# Editing a minibinder against a DUF3244 domain-containing protein

The target is a DUF3244 domain-containing protein from Flavobacteriaceae.

Target sequence: MKNVFRLLSFILLIGISFNVKAADLAVKVKEKTILIELRNPVEGATLSLLDEQGKMLFRDGLIAKNAYTKALDLSDAPQGTYYLQFENEYHIHTKVIKKDEAGIHVEDKSSAITFKPSFRINNKQVLLSLTNPTEGAAKVKVYNSLGELIATAEGKGIVVTKTIDFKNVPVGEYTIEISTKENNFLKIINLG

Starting binder: MAEEEVEVPSEEAVKRLVAEVPGAEYRIVKSGGFYIFQFEYPSPRPGLPPLPRYQPFASPDEEEFEELLERFVDGFLENEDELIELR

Here is the predicted structure of the unmutated complex.
């Protein structure tokens, strides 16, 4: 019976005062403006708009609340592809937006969820965990503070874990890079 | 932050995972329109404290979440954690 009480205690702060349904992230187009609606955004999440070269055009830090709405006016934006990203601690949800001669279009089938790696540090060991749904190669690279590559590793499959032992290297700053076909993640680690 | 603990049909698969990994615990919650898997397991090194909970995946779609959950269980149980010693 203790497991039942533990489950109930995890729910106790939730006031179910509204109906939460599947499309909590909604993007609609009105003329040259995109309208963005997020229901129940988590604290610390961000909303960003990038062009196809990865240049950040807009960024907004979200505050925990029942709903968030934003209108982005793309009247002066060049034709091309844009990436609307909702990012929190755990993942990046990307929607693709195209502006062409016919107007602005949301590419529903181009939507993607990218899971972010987890880094857990204990006694100069870093445990890296990545959920990798494409199951393709994930390359791990470690750089020292001079930008020199000091280690490489590779994983594949839906779960990739690596333990990196910094016991025998100088104290200082290190960068861990994780690359898949789809994504590139960087984590700066300070030891010492 | 309003997290609601929920049950999904594929939860039985993850109960198998925690039965095979001593000290592992999990929660499945719904927050911000996402089904979220929260997972916690002891440090792979003896005598060290448990690692913090992490959230290996989430999905706004229940069917996709259940598929990810089953795949995660199989992948985690088959996964070999590689130790990389720097020099």
């Amino acid at each position: 019976m203790k497991n039942v009480f533990r489950l109930l205690s995890f729910i106790l702060l939730i006031g179910i005062s509204f109906n939460v349904k599947a499309a909590d992230l909604a993007v609609k187009v009105k003329e040259k403006t995109i309208l963005i609606e997020l229901r129940n955004p988590v604290e610390g999440a961000t909303l960003s708009l990038l062009d196809e070269q990865g240049k950040m055009l807009f960024r907004d830090g979200l505050i925990a609340k029942n709903a968030y709405t934003k209108a982005l006016d793309l009247s002066d934006a060049p034709q091309g592809t844009y990436y609307l990203q909702f990012e929190n601690e755990y993942h990046i949800h990307t929607k693709v937006i195209k502006k062409d001669e016919a107007g602005i279009h949301v590419e529903d089938k181009s939507s993607a969820i990218t899971f972010k790696p987890s880094f857990r540090i204990n006694n100069k060991q870093v445990l890296l965990s990545l959920t990798n749904p494409t199951e393709g190669a994930a390359k791990v690279k470690v750089y020292n503070s001079l930008g020199e590559l000091i280690a490489t590793a590779e994983g594949k499959g839906i779960v990739v874990t690596k333990t990196i032992d910094f016991k025998n290297v100088p104290v200082g700053e290190y960068t861990i890079e994780i690359s898949t076909k789809e994504n590139n993640f960087l984590k700066i680690i300070n030891l010492g | 932050m309003a997290e609601e603990e929920v049950e999904v049909p594929s939860e039985e698969a993850v109960k198998r995972l925690v039965a095979e990994v001593p000290g592992a615990e999990y929660r499945i919650v719904k927050s911000g329109g996402f089904y979220i898997f929260q997972f916690e397991y002891p440090s792979p090194r003896p005598g060290l404290p448990p690692l913090p909970r992490y959230q290996p995946f989430a999905s706004p779609d229940e069917e996709e979440f259940e598929e990810l959950l089953e795949r995660f269980v199989d992948g985690f149980l088959e996964n070999e954690d590689e130790l990389i010693e720097l020099r």

Every structure and binding outcome here is a computational prediction, and none has been measured.

## 1. Asp81

Problem: With leucine in place of Asp81, does the binder become less sticky toward the target?

Solution: Yes, it is predicted to be less sticky, so the starting design remains the parent sequence. Loop residue Asp81 hydrogen-bonds to target Thr161 and Thr163 and the backbone of Lys162 and Thr163. Leucine's side chain cannot do this, which may explain why the mutant has no reliable pose.

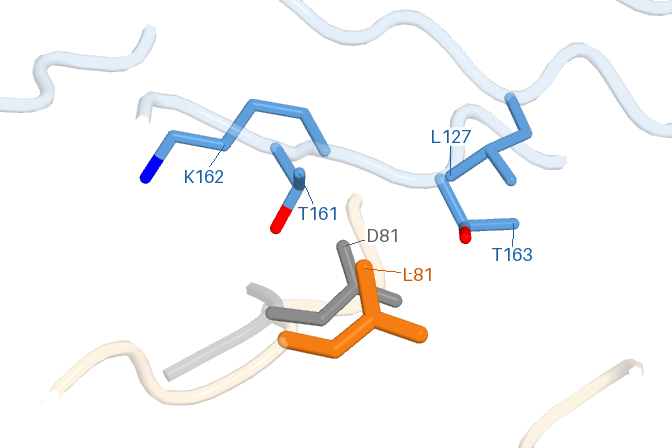
Leucine (orange) in place of Asp81 (gray), with target Thr161, Lys162 and Thr163 in blue. These views use one predicted model apiece and draw its polar contacts as dashes; the description keeps to bonds found in a majority of the models.

## 2. Glu80

Problem: Does arginine in place of Glu80 weaken binding?

Solution: Yes, predicted binding falls sharply, and the edit is dropped. This loop glutamate only grazes target Thr161, and the mutant cannot be placed with confidence. The charge reversal may matter, but the contacts do not explain the loss.

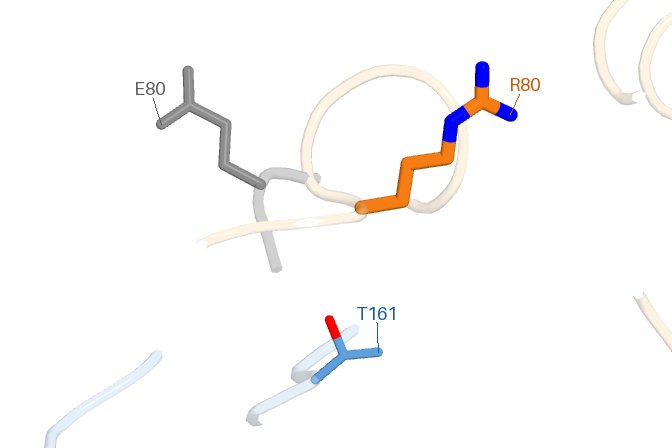
Arginine in place of Glu80, overlaid on the parent's pose near target Thr161.

## 3. Asn79 and Glu82

Problem: Do alanine in place of Asn79 and tryptophan in place of Glu82 bring stronger binding?

Solution: No, modelled binding weakens, and the parent sequence stays. Loop residue Asn79 touches target Val159 and hydrogen-bonds to Thr161, while Glu82, in the binder's fourth strand, forms a salt bridge with target Lys162. The mutant's pose is uncertain, and losing either polar side chain could be responsible.

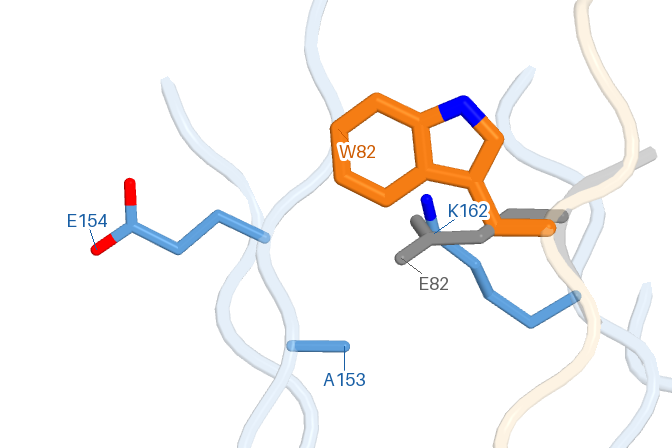
Tryptophan in place of Glu82, with target Ala153, Glu154 and Lys162.

## 4. Tyr54 and Gln55

Problem: With glutamate in place of Tyr54 and valine in place of Gln55, would the binder lose grip?

Solution: No, its predicted grip stays about the same, and neither edit is kept. In the third strand, Tyr54's packing against target Ser118, Arg120 and Ser129 gives way to a salt bridge with Arg120. Valine trades glutamine's hydrogen bond to target Tyr90 for contact with Val159. The pose shifts, and gains seem to balance losses.

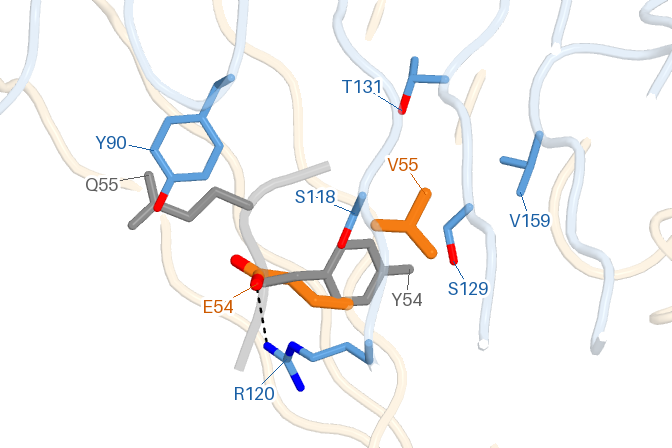
Glutamate in place of Tyr54 and valine in place of Gln55, with target Tyr90, Arg120 and Val159.

## 5. Glu82

Problem: Does alanine in place of Glu82 make the binder less sticky?

Solution: Probably, according to the prediction, so glutamate stays. Alanine preserves the backbone hydrogen bond with target Thr163 but loses the packing and salt bridge with Lys162. The acidic side chain therefore seems to add something beyond strand pairing.

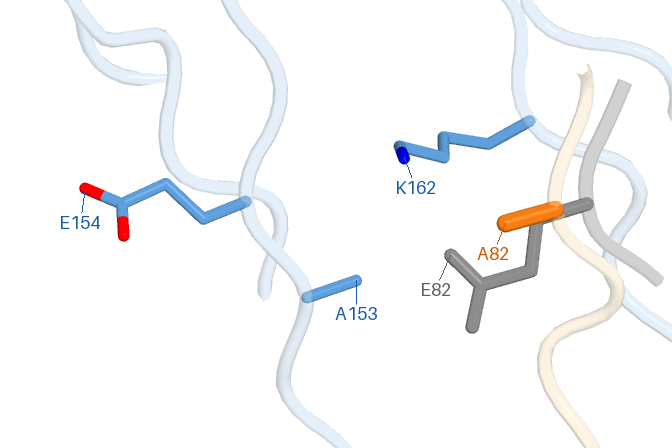
Alanine in place of Glu82, with target Ala153, Glu154 and Lys162.

## 6. Glu82 and Ile84

Problem: Do leucine in place of Glu82 and valine in place of Ile84 weaken binding?

Solution: Yes, computed binding is far weaker, and both edits are discarded. Leucine cannot form the salt bridge to target Lys162. Valine is shorter than Ile84, which reaches from the fourth strand to target Ala153, Lys162 and Ile164. No dependable pose emerges, and either edit may contribute.

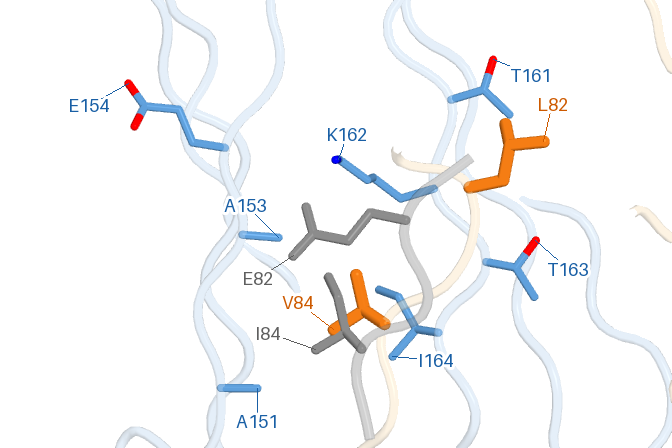
Leucine in place of Glu82 and valine in place of Ile84, with target Ala153, Lys162 and Ile164.

## 7. Gly32

Problem: Does phenylalanine in place of Gly32 give stronger binding than the parent sequence?

Solution: No, binding is predicted to weaken, and the mutant is set aside. This loop glycine just brushes target Asp24, Arg39 and Asn40. A bulky, nonpolar ring may suit those polar surroundings poorly, though the mutant has no trustworthy pose to confirm it.

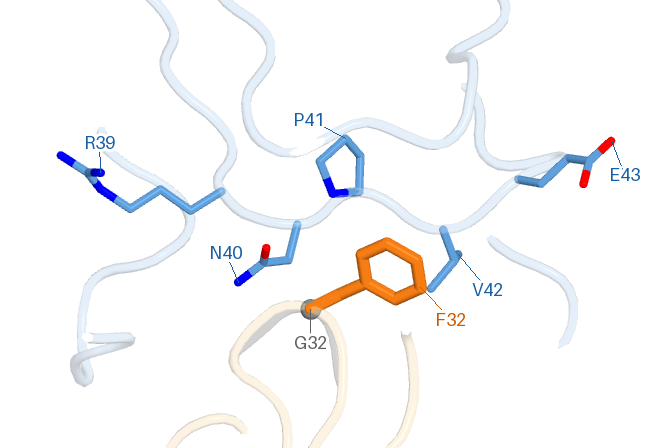
Phenylalanine in place of Gly32, overlaid on the parent's pose near target Arg39, Asn40 and Val42.

## 8. Glu40

Problem: With arginine in place of Glu40, would the binder lose grip?

Solution: No, its modelled grip tightens, and this mutant becomes the parent sequence. Neither residue at this second-strand position makes a lasting target contact. Binder Pro44 now rests against target Leu127, but the contacts give no direct explanation for the gain.

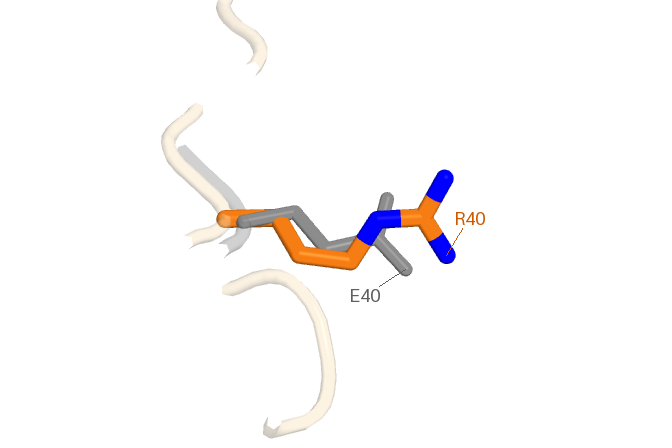
Arginine in place of Glu40, with no target residue near enough to draw.

## 9. Gly75 and Ile84

Problem: With alanine in place of Gly75 and valine in place of Ile84, is the binder less sticky?

Solution: Yes, it is predicted to be much less sticky, so neither edit stays. Gly75, in the second helix, hardly meets target Ile158 and Val159, and the mutant's placement is unclear. Another large loss involving Val84 suggests that isoleucine's fuller packing matters, although valine is never tested alone.

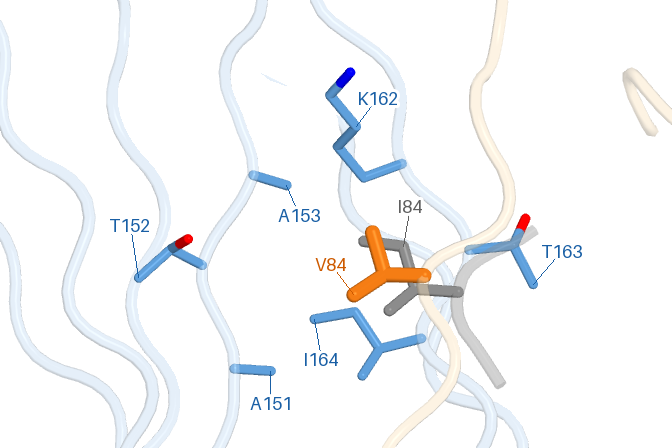
Valine in place of Ile84, with target Ala153, Lys162 and Ile164.

## 10. Gly32 and Pro52

Problem: Do asparagine in place of Gly32 and leucine in place of Pro52 weaken binding?

Solution: No, they greatly strengthen predicted binding, and both join the parent sequence. Where glycine made only glancing contact, Asn32 hydrogen-bonds to the backbone of target Leu25. In the third strand, Leu52 keeps proline's backbone hydrogen bond to target Arg120, but its packing moves from that arginine to hydrophobic Leu13 and Ile16.

The pose also shifts: binder Phe34 meets target Ser111 and Ala112, binder Arg40 meets target Phe18, and binder Tyr41 loses its bond to target Arg120. Neither edit can take sole credit.

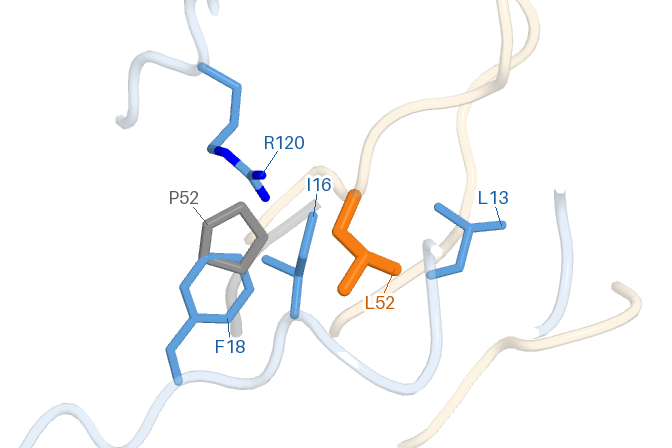
Leucine in place of Pro52, with the old binder overlaid on the new pose near target Leu13, Ile16, Phe18 and Arg120.

## 11. Gln38 and Pro56

Problem: Do tyrosine in place of Gln38 and glycine in place of Pro56 bring stronger binding?

Solution: Yes, stronger binding is predicted, and both edits are carried forward. Gln38, in the second strand, hydrogen-bonds to the backbone of target Val20. Tyrosine instead nestles among target Phe18, Val20, His91 and Phe115 and hydrogen-bonds to His91. Gly56 gives up proline's contact with target Phe115 but keeps its backbone bond to Thr131. An aromatic ring plausibly suits this ring-rich patch, though the edits are not tested separately.

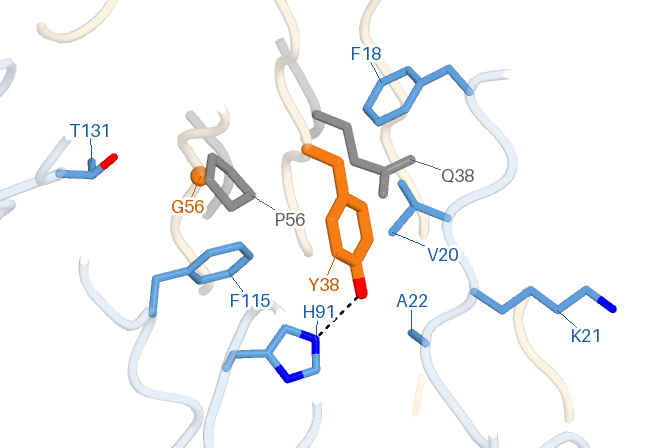
Tyrosine in place of Gln38 and glycine in place of Pro56, with target Phe18, Val20, His91, Phe115 and Thr131.

## 12. Glu82 and Glu85

Problem: With leucine in place of Glu82 and glycine in place of Glu85, would the binder lose grip?

Solution: Yes, its grip is expected to loosen, so the parent sequence stands. Leu82 keeps the backbone pairing with target Thr163 but loses the salt bridge and packing with Lys162, as alanine does. Binder Asp81 also loses its bond to target Thr161. Position 85 scarcely touches target Asp165 either way, though a flexible glycine could unsettle the strand.

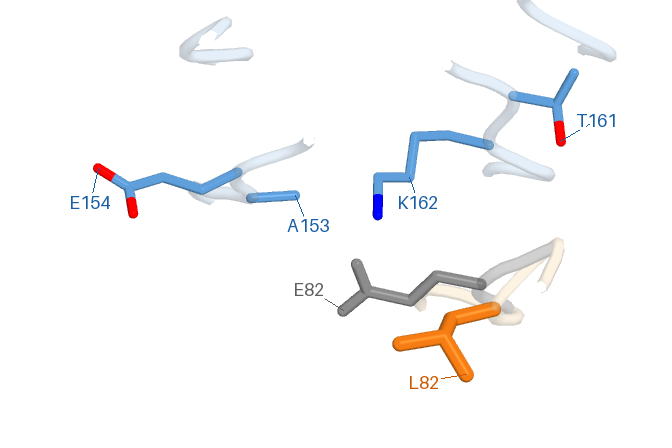
Leucine in place of Glu82, with target Thr161 and Lys162.

## 13. Arg71

Problem: Does lysine in place of Arg71 leave the binder less sticky?

Solution: No, it is modelled as about equally sticky, and arginine stays. From the second helix, lysine preserves the salt bridge with target Glu135, losing a hydrogen bond to the Pro133 backbone while gaining contact with Ile158. Either positive side chain appears to serve.

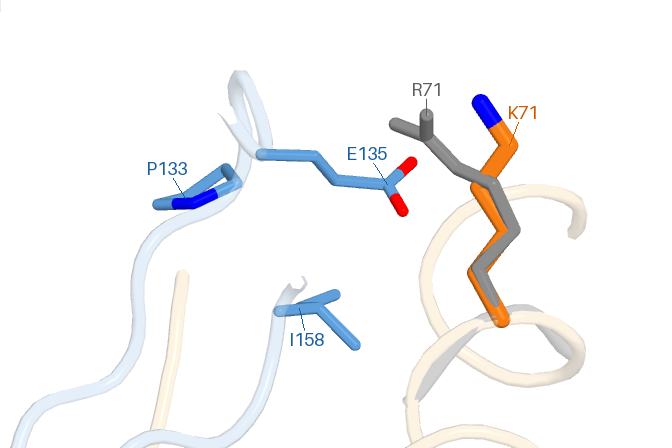
Lysine in place of Arg71, with target Pro133, Glu135 and Ile158.

## 14. Arg71 again

Problem: Does isoleucine in place of Arg71 weaken binding?

Solution: Yes, in the prediction it does, and the edit is dropped. Like lysine, isoleucine touches target Ile158 and lacks the Pro133 bond, but it also forfeits the Glu135 salt bridge. That points to charge as the useful feature, although binder Arg45 and Asp81 also lose hydrogen bonds, to target Gln125 and Thr161 respectively.

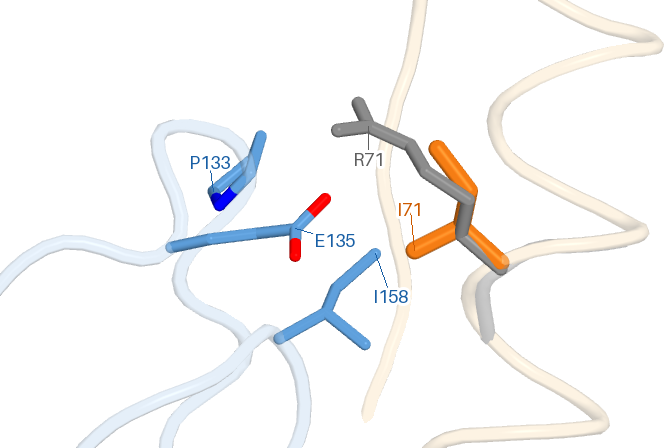
Isoleucine in place of Arg71, with target Pro133, Glu135 and Ile158.

## 15. Asn32

Problem: Does serine in place of Asn32 bring stronger binding?

Solution: No, computed binding roughly matches that of the parent sequence, which is retained. Both residues hydrogen-bond to target Asp24 and the Leu25 backbone. Serine lacks asparagine's packing against target Leu25 and His93, but binder Phe34 picks up the histidine. A small polar side chain seems sufficient.

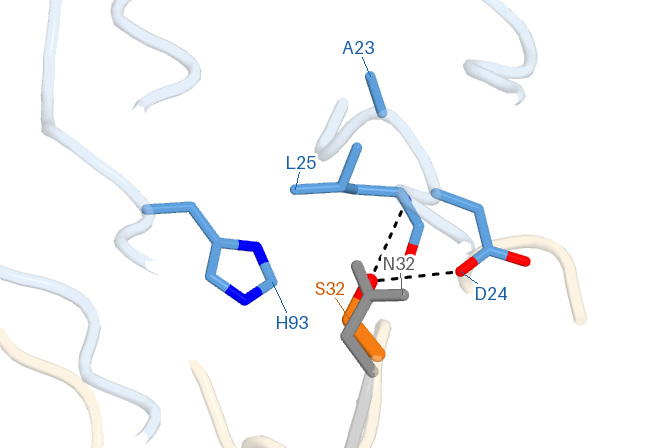
Serine in place of Asn32, with target Asp24, Leu25 and His93.

## 16. Ala58 and Leu86

Problem: With leucine in place of Ala58 and phenylalanine in place of Leu86, would the binder lose grip?

Solution: Yes, its predicted grip loosens greatly, and neither edit is kept. Third-strand position 58 touches target Ile113 either way. Near the binder's end, Phe86 extends leucine's packing against target Ile164 and Phe166 to residues including Ile150 and Val169, but swaps backbone pairing with Asp165 for a bond to Asn168. Binder Arg27 and Asn32 also lose bonds to the target backbone. Extra bulk at either site may disturb the fit.

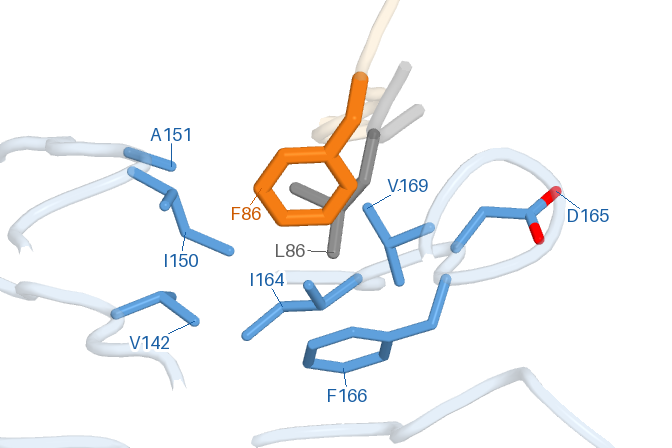
Phenylalanine in place of Leu86, with target Ile150, Ile164, Asp165, Phe166 and Val169.

## What this target wants

The best design is mutant 11, predicted to bind far better than the start. It carries asparagine in place of Gly32, tyrosine in place of Gln38, arginine in place of Glu40, leucine in place of Pro52 and glycine in place of Pro56.

Final sequence: MAEEEVEVPSEEAVKRLVAEVPGAEYRIVKSNGFYIFYFRYPSPRPGLPPLLRYQGFASPDEEEFEELLERFVDGFLENEDELIELR

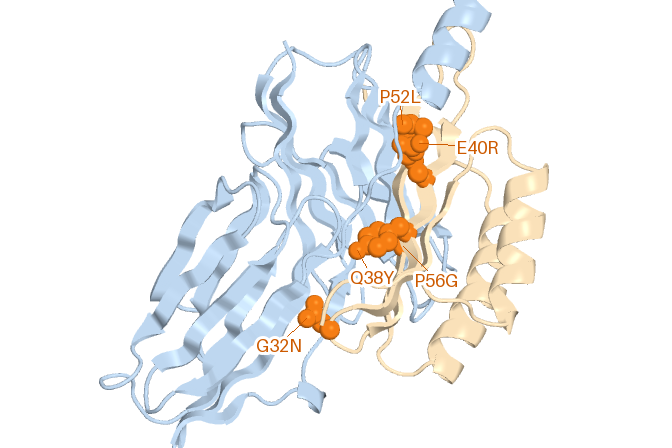
The final complex, with the target pale blue, the binder pale orange and side chains that differ from the start as orange spheres.

The predictions favor a binder strand paired with the backbone of target Thr163 and Asp165. Around it, they favor polar Asp81 facing the target's threonines, acidic Glu82 beside target Lys162, and aliphatic Ile84 and Leu86 against target Ile164. Binder position 71 does best with a positive charge for target Glu135.

The predicted gains accompany new contacts with the target's N-terminal region. The favored combination puts a small polar residue at binder position 32 near target Asp24 and Leu25, aromatic Tyr38 among target Phe18, His91 and Phe115, Arg40 against target Phe18, and hydrophobic Leu52 against target Leu13.

In the binder, the predictions disfavor nonpolar replacements at 71, 81 and probably 82, arginine at 80, and a bulky ring at 32. Shrinking Ile84 or enlarging Ala58 and Leu86 also looks risky, though that evidence comes only from paired edits.